# Mutating an antibody Fv against a DUF2218 protein

The target is a DUF2218 domain-containing protein from Actinomycetes. The antibody Fv is modelled against a largely helical site that mixes charged and aromatic side chains.

Target sequence: MATDRPERYAKQLVSHWSKRGEAVEEDGALVQRWATGQVIVLRSVDDALEIEISVAEGDDAARFAQVVKEHLERFGQRDELDVVWHV

Starting Fv: VH: EVQLVESGGVLVKPGGSLKLSCAASGFTFSDYWMSWVRQTPEKRLEWVATIRTKSGKTYYTDDVKGRFTVSRDNARNNLFLQMSHLRSEDTGIYYCSRNTEGKLFAFWGRGTTLTVSS VL: DIQMTQSPTSLSVSVGETVTITCRISENVFGELAWYQQKEGKSPQLLVYAADNLADGVPSRFSGSGSGTQYSLKINSLQSEDFGNYYCQHQSISSSTFGGGTKVEIK

Backbone model:
Amino acid sequence: MATDRPERYAKQLVSHWSKRGEAVEEDGALVQRWATGQVIVLRSVDDALEIEISVAEGDDAARFAQVVKEHLERFGQRDELDVVWHV
Amino acid sequence: EVQLVESGGVLVKPGGSLKLSCAASGFTFSDYWMSWVRQTPEKRLEWVATIRTKSGKTYYTDDVKGRFTVSRDNARNNLFLQMSHLRSEDTGIYYCSRNTEGKLFAFWGRGTTLTVSS
Amino acid sequence: DIQMTQSPTSLSVSVGETVTITCRISENVFGELAWYQQKEGKSPQLLVYAADNLADGVPSRFSGSGSGTQYSLKINSLQSEDFGNYYCQHQSISSSTFGGGTKVEIK
Repeated sequence: MATDRPERYAKQLVSHWSKRGEAVEEDGALVQRWATGQVIVLRSVDDALEIEISVAEGDDAARFAQVVKEHLERFGQRDELDVVWHV
Repeated sequence: EVQLVESGGVLVKPGGSLKLSCAASGFTFSDYWMSWVRQTPEKRLEWVATIRTKSGKTYYTDDVKGRFTVSRDNARNNLFLQMSHLRSEDTGIYYCSRNTEGKLFAFWGRGTTLTVSS
Repeated sequence: DIQMTQSPTSLSVSVGETVTITCRISENVFGELAWYQQKEGKSPQLLVYAADNLADGVPSRFSGSGSGTQYSLKINSLQSEDFGNYYCQHQSISSSTFGGGTKVEIK
């Protein structure tokens, strides 16, 4: 996700889901592990937020990716943000 | 206070066209994505369309793709739904709604009624 | 496509009773479920978002719960103003789907 504010959106996302799990810094990334087995890894880089996700066995990873995309894009409604997933 | 007032709903014959309007006040309209949601005579709720803040990306439910166009005028705080090739299944109350983070349809207008009947 | 089954379809209850409405979903929606109330002749109003968060101004007798494929709305000590229709919704910009509704009426 291209942005000049990657740290802001990362913090906003993990705060929004704070009931789902604690966010911790690991190896230069902000990592949130949900009690239900989802994992979100948020890495702030120059002019972008890099996002990795995983889900519990049997869950639809593409659906969870869409959930994450929609939240980030709505957080920055003014900025016309676009999350692009790579396989 | 957020206010959303829909208008333009009337009786239309099948195959007809109509443009609905939504007048917005009480917030910075250009900062928010806007949606149309309809309610059928059977009381079912159906999302119709969403438009982003800068006349960019639009989203439509499959049933209305190619027939409906959502648009906005940020200078006049108006949301529009241009409808064509109307069917009896399009009959219902049409609401506009302001999208917010986490609360997709937290604010609803009062609705405008469209009837598509022979 | 996501299929949503809301139950019961209708309830007949007295003031002061506790009501539970259930929404079952064909796939895991990761807690992206909302509840709405619609009173006769009025627009829908948001009660609960993201499964278990009360919307602003909603009385504390309302609560949402659930995860994965099953979610519930609970009304403790139902009041006369709580009669109406209730809808669950999968919260999505691109594929939003509503449940069929539950009519809650006076016994």

Numbering is sequential along each chain. Antibody residues are marked heavy or light, and unmarked residues belong to the target. All structures and binding changes come from a computational prediction of each mutant's interface, not from measurement. The starting Fv is the first lead.

## Light F to S at position 30

Light F30, in CDR-L1, rests against Q38, V55, D59, R63 and F64, and its backbone hydrogen-bonds to R20. With serine, the modelled interface deteriorates sharply. The mutant cannot be placed reliably on the target, which suggests that the ring is an anchor.

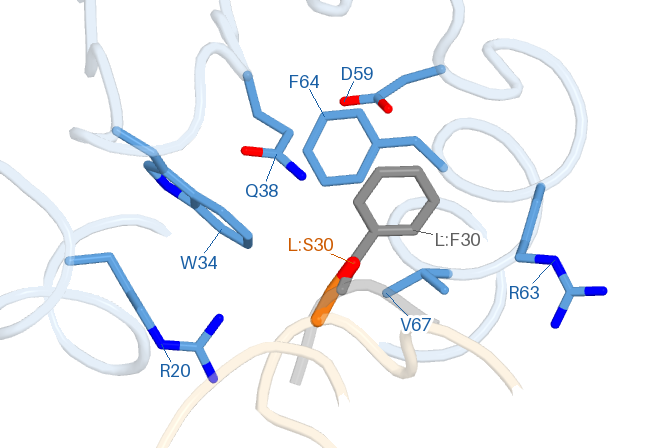
Light F to S at position 30, with the old side chain gray, the new one orange, and target residues including R20, R63 and F64 blue. Only one of the repeated predictions is pictured each time, with dashes for its possible hydrogen bonds; only those that persist from model to model count as bonds in the text.

## Heavy Y to Q at position 32

Heavy Y32, in CDR-H1, only grazes Q77. Glutamine is predicted to be neutral and is not kept. Although light D52 gains a salt bridge with K19, the new side chain remains peripheral, which probably explains the tolerance.

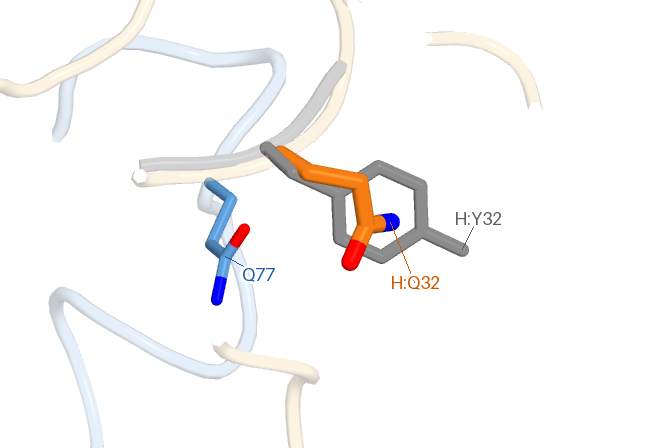
Heavy Y to Q at position 32, beside target Q77.

## Heavy K to Y at position 54

In CDR-H2, heavy K54 lies against E80 and bonds to it through the backbone. Tyrosine leaves predicted binding about the same, and the current lead stands. Both contacts survive, so neither appears to need the positive charge.

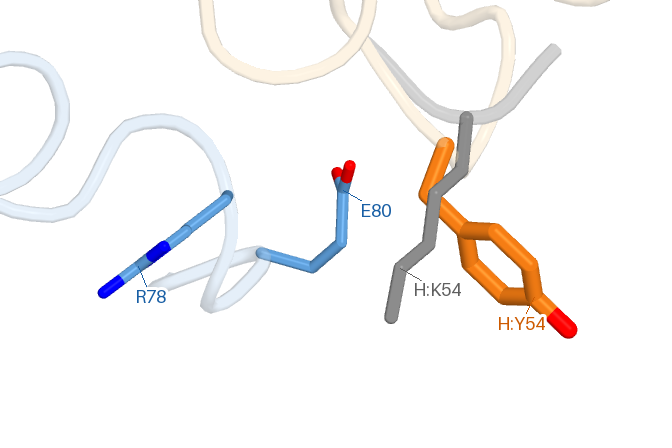
Heavy K to Y at position 54, near target R78 and E80.

## Light E to F at position 32

Light E32, in CDR-L1, touches V67 and hydrogen-bonds to H71. The phenylalanine mutant is expected to be a weaker binder. Its ring reaches W17, W34, V67 and H71, but this packing apparently cannot replace the polar bond.

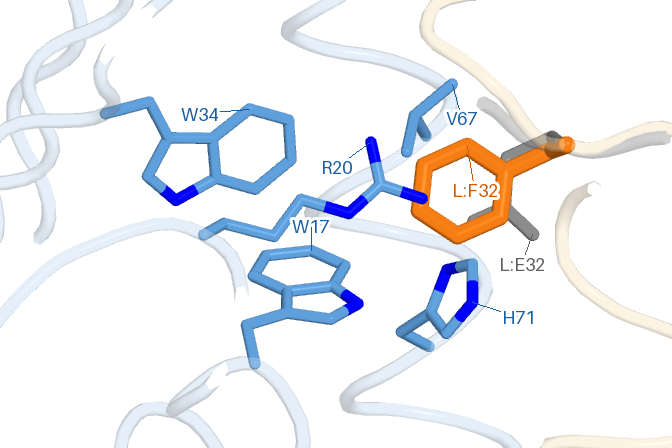
Light E to F at position 32, among target W17, W34, V67 and H71.

## Light E to D at position 32, H to Y at 90 and I to R at 93

Light E32 meets V67 and H71, while in CDR-L3 light H90 skims R63 and light I93 contacts E70 and R74. The combination is predicted to be neutral and is set aside. Light Y90 hydrogen-bonds to R63, but light D32 sits near the like-charged E70 and light R93 makes little contact. Gains and losses may cancel.

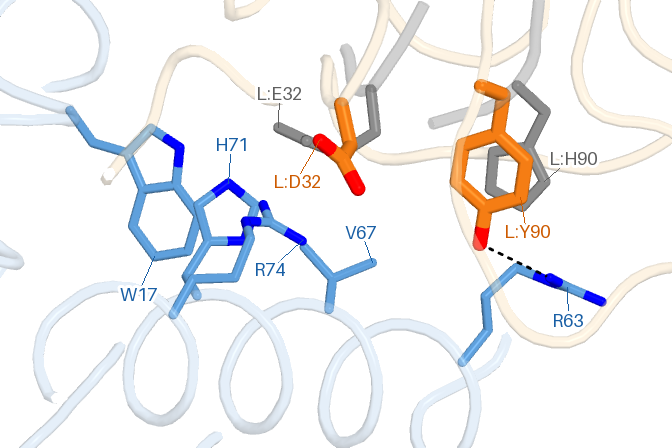
Light E to D at position 32 and H to Y at 90, with target R63, V67 and H71.

## Heavy W to R at position 33 and N to D at 99, light E to D at 27

Heavy W33 lies across E73, R74 and Q77, and both it and heavy N99 bond to Q77 through their backbones. Light E27 pairs with R63. Replacing all three is predicted to be strongly deleterious, and no dependable binding arrangement emerges. Losing the broad tryptophan ring is a plausible but unisolated cause.

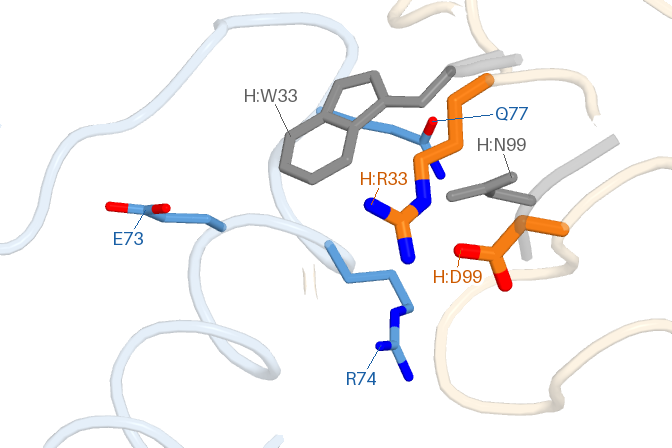
Heavy W to R at position 33 and N to D at 99, with target E73, R74 and Q77.

## Light G to F at position 31

Light G31, in CDR-L1, scarcely reaches R20. With phenylalanine the modelled interface improves, and this mutant becomes the current lead. The ring settles against R20, W34 and T36, probably covering enough unused surface to outweigh a lost backbone bond from light A50 to R20.

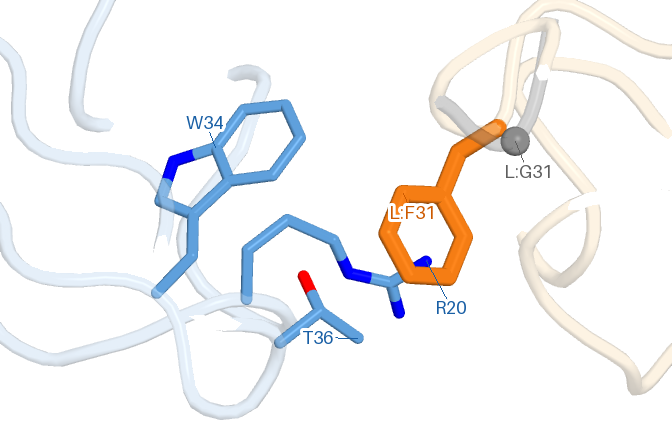
Light G to F at position 31, with target R20, W34 and T36.

## Heavy R to K at position 52, G to E at 102 and L to Y at 104

Heavy R52 forms a salt bridge with E73. In CDR-H3, heavy G102 brushes H16, R74 and F75, and heavy L104 leans on R74. The mutant is expected to be a stronger binder and becomes the current lead.

Heavy E102 now hydrogen-bonds to Q12 and H16 and lies against F75. Heavy Y104 still meets R74, and heavy K52 rests on E80. Heavy T53 gains bonds to Q77 and E80, while heavy D31 loses its salt bridge with R78. The glutamate's new bonds offer a likely explanation, but credit belongs to the whole set.

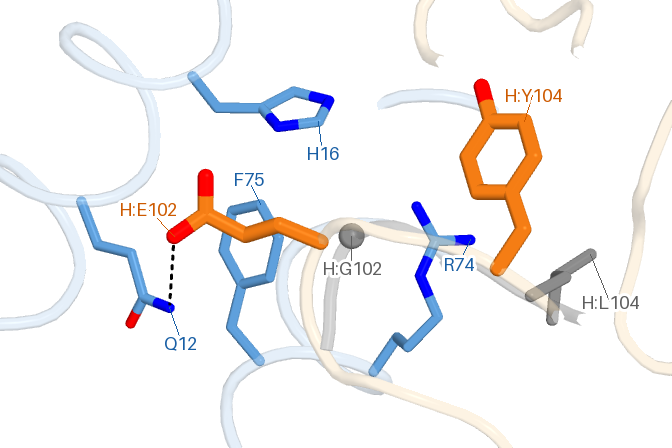
Heavy G to E at position 102 and L to Y at 104, with target Q12, H16, R74 and F75.

## Heavy E to V at position 101 and Y to W at 104, light F to Y at 31

Heavy E101 bonds to Q12 and R74 and touches F75, heavy Y104 meets R74, and light F31 covers R20, W34 and T36. Together the mutations are predicted to be deleterious. Heavy V101 retains only F75, light Y31 loses T36, and heavy E102 loses its bond to H16. A thinner polar network may be responsible.

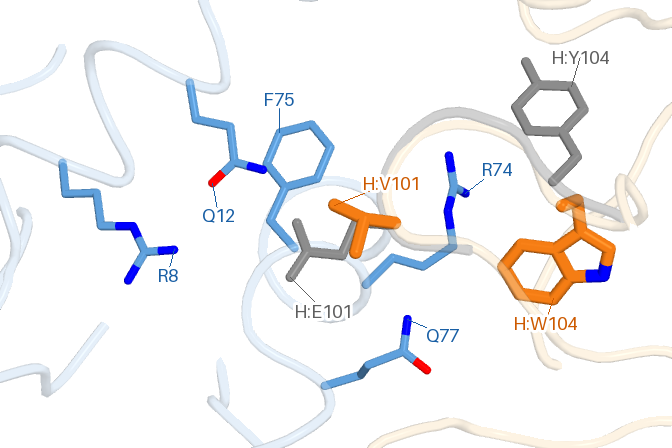
Heavy E to V at position 101 and Y to W at 104, near target Q12, R74 and F75.

## Light S to K at position 92

Light S92, in CDR-L3, has only marginal contact with E70. Lysine makes no clear difference to predicted binding and is not adopted. It forms no salt bridge with E70, suggesting that a nearby opposite charge is not enough.

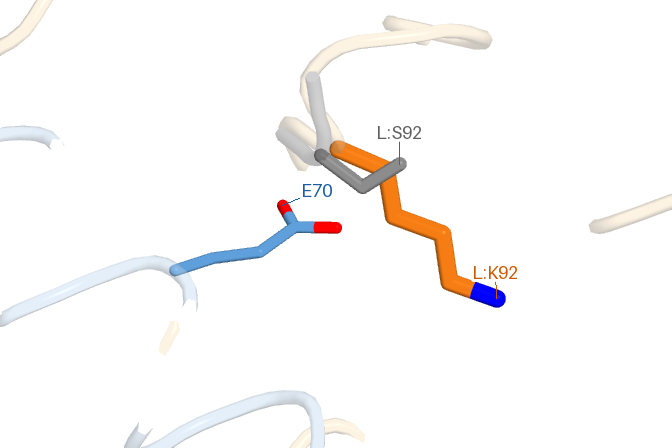
Light S to K at position 92, beside target E70.

## Light D to W at position 52

Light D52, in CDR-L2, makes a salt bridge with R20 and a backbone bond to K19. Tryptophan is expected to give a much weaker binder. It lies against both residues but keeps neither bond, so this basic patch seems to favor charge over bulk.

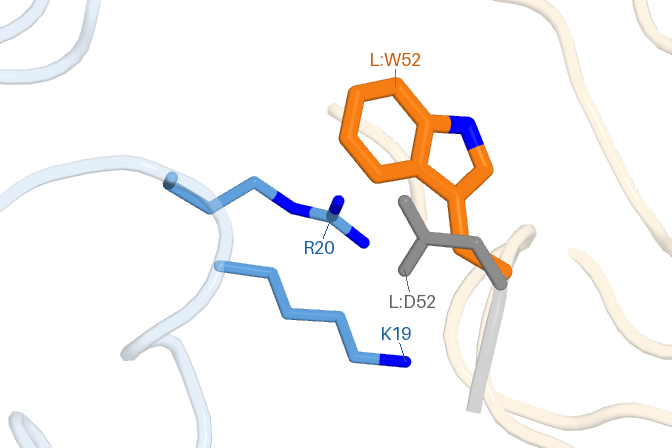
Light D to W at position 52, with target K19 and R20.

## Light F to N at position 31

Light F31 spans R20, W34 and T36. When asparagine replaces it, the modelled interface deteriorates. Only the R20 contact remains, supporting the inference that the ring helps by reaching W34 and T36.

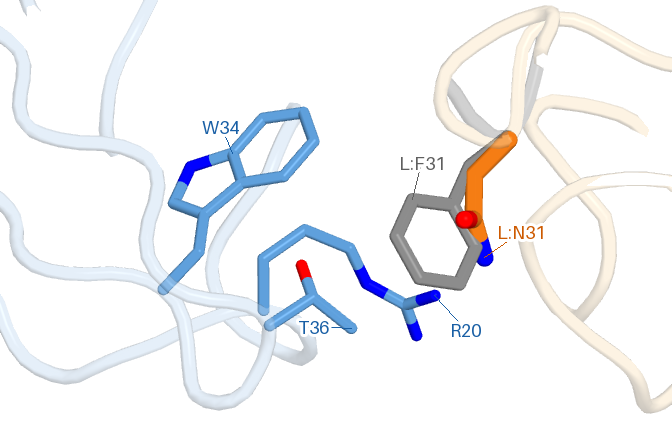
Light F to N at position 31, with target R20, W34 and T36.

## Heavy E to Q at position 102 and Y to M at 104, light D to E at 52

Heavy E102 engages Q12, H16 and F75, heavy Y104 rests on R74, and light D52 holds K19 and R20. This set is predicted to be deleterious. Light E52 preserves its bonds, whereas heavy Q102 keeps only H16 and heavy M104 hardly reaches R74. The heavy mutations are therefore the likelier cause.

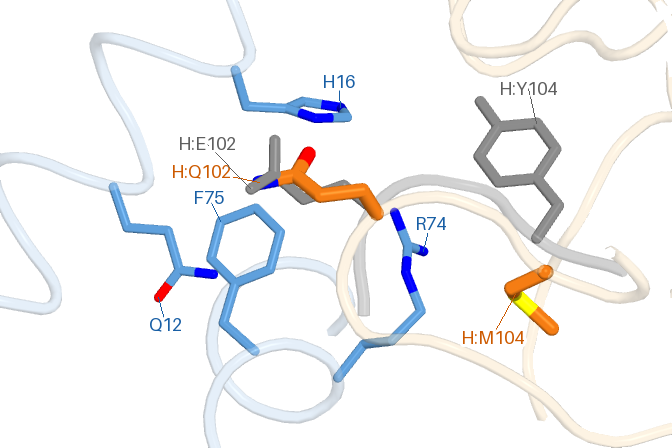
Heavy E to Q at position 102 and Y to M at 104, with target Q12, H16, R74 and F75.

## Heavy K to R at position 52 and T to S at 53, light F to L at 30

Heavy K52 touches E80, heavy T53 bonds to Q77 and E80, and light F30 contacts Q38, D59, R63 and F64. The modelled interface deteriorates greatly, even though heavy R52 pairs with E73 and E80 and heavy S53 keeps its partners. Light L30 shifts to W34, F64 and V67, and its neighbors lose D59 and T36. As with serine, the missing ring is suspect, though here it is not isolated.

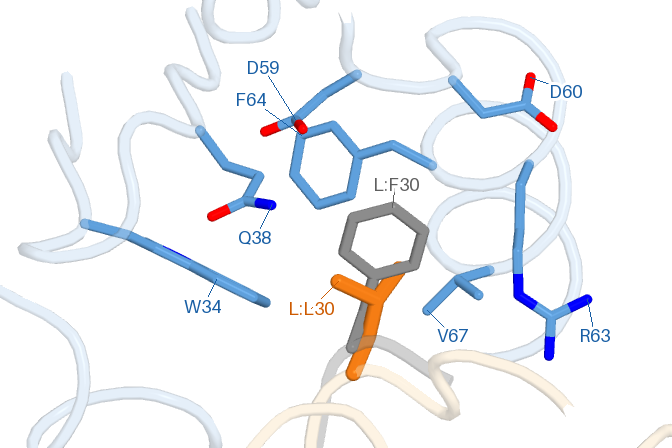
Light F to L at position 30, among target W34, Q38, D59, R63 and F64.

## Heavy D to Q at position 31 and T to N at 53, light I to Y at 93

Heavy D31 meets R78, heavy T53 bonds to Q77 and E80, and light I93 contacts E70. A weaker binder is expected from this combination. Light Y93 adds a bond to E73, but heavy N53 lacks the side-chain bond to E80, and light E32 loses a salt bridge with R74. These losses may dominate.

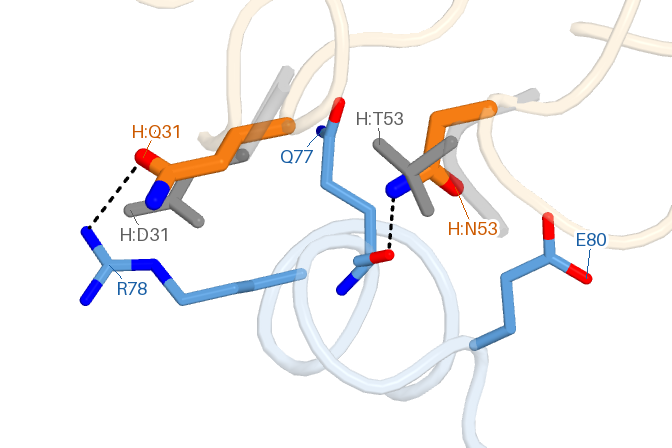
Heavy D to Q at position 31 and T to N at 53, with target Q77, R78 and E80.

## Heavy N to D at position 99

Heavy N99, in CDR-H3, bonds to Q77 through its backbone. Aspartate is predicted to be neutral and is not retained. It trades that bond for a salt bridge with R74, apparently an even exchange. This points to heavy R33 or light D27 as the likelier problem in the earlier triple mutant containing it.

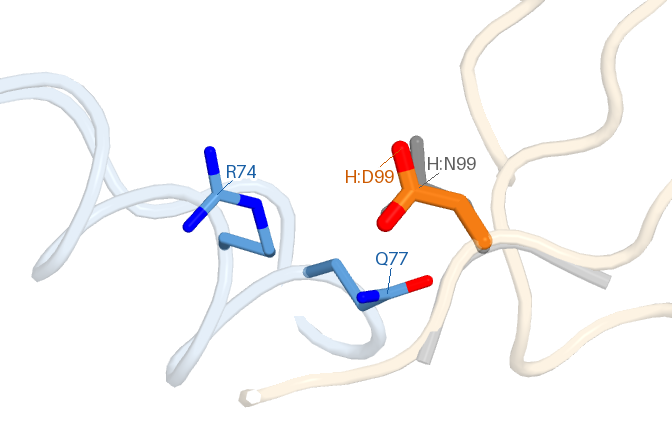
Heavy N to D at position 99, with target R74 and Q77.

## The final design and the target's preferences

The best design combines light G to F at position 31 with heavy R to K at 52, G to E at 102 and L to Y at 104. It is expected to be a far stronger binder than the starting Fv, although confidence in its modelled interface is moderate.

Final Fv: VH: EVQLVESGGVLVKPGGSLKLSCAASGFTFSDYWMSWVRQTPEKRLEWVATIKTKSGKTYYTDDVKGRFTVSRDNARNNLFLQMSHLRSEDTGIYYCSRNTEEKYFAFWGRGTTLTVSS VL: DIQMTQSPTSLSVSVGETVTITCRISENVFFELAWYQQKEGKSPQLLVYAADNLADGVPSRFSGSGSGTQYSLKINSLQSEDFGNYYCQHQSISSSTFGGGTKVEIK

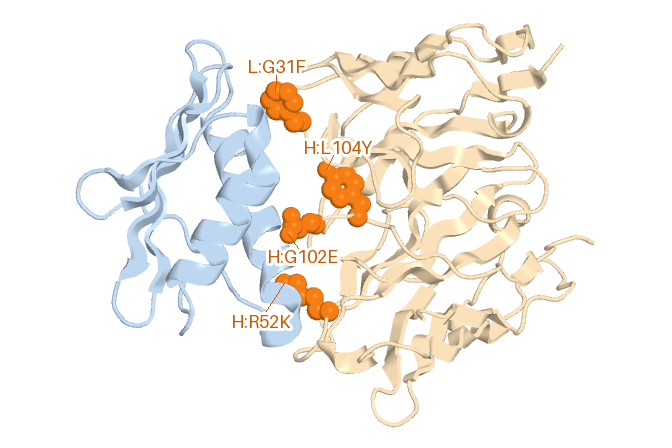
The final complex, with the target pale blue, the antibody pale orange and the mutated side chains as orange spheres.

In the light chain, the predictions favor phenylalanine at 30, against R63 and F64, and at 31, against R20, W34 and T36. They also favor acidic residues at light 32, facing H71 and R74, and light 52, facing R20. Heavy-chain preferences rest on combined mutations and are less certain: tryptophan at 33 and tyrosine at 104 against R74, glutamates at 101 and 102 toward Q12 and H16, and threonine at 53 for Q77 and E80.

Heavy 32, 54 and 99 and light 92 tolerate the mutations tried. The predictions argue against shrinking the CDR-L1 rings or replacing bonded acidic side chains with hydrophobic ones, even where the replacement adds packing.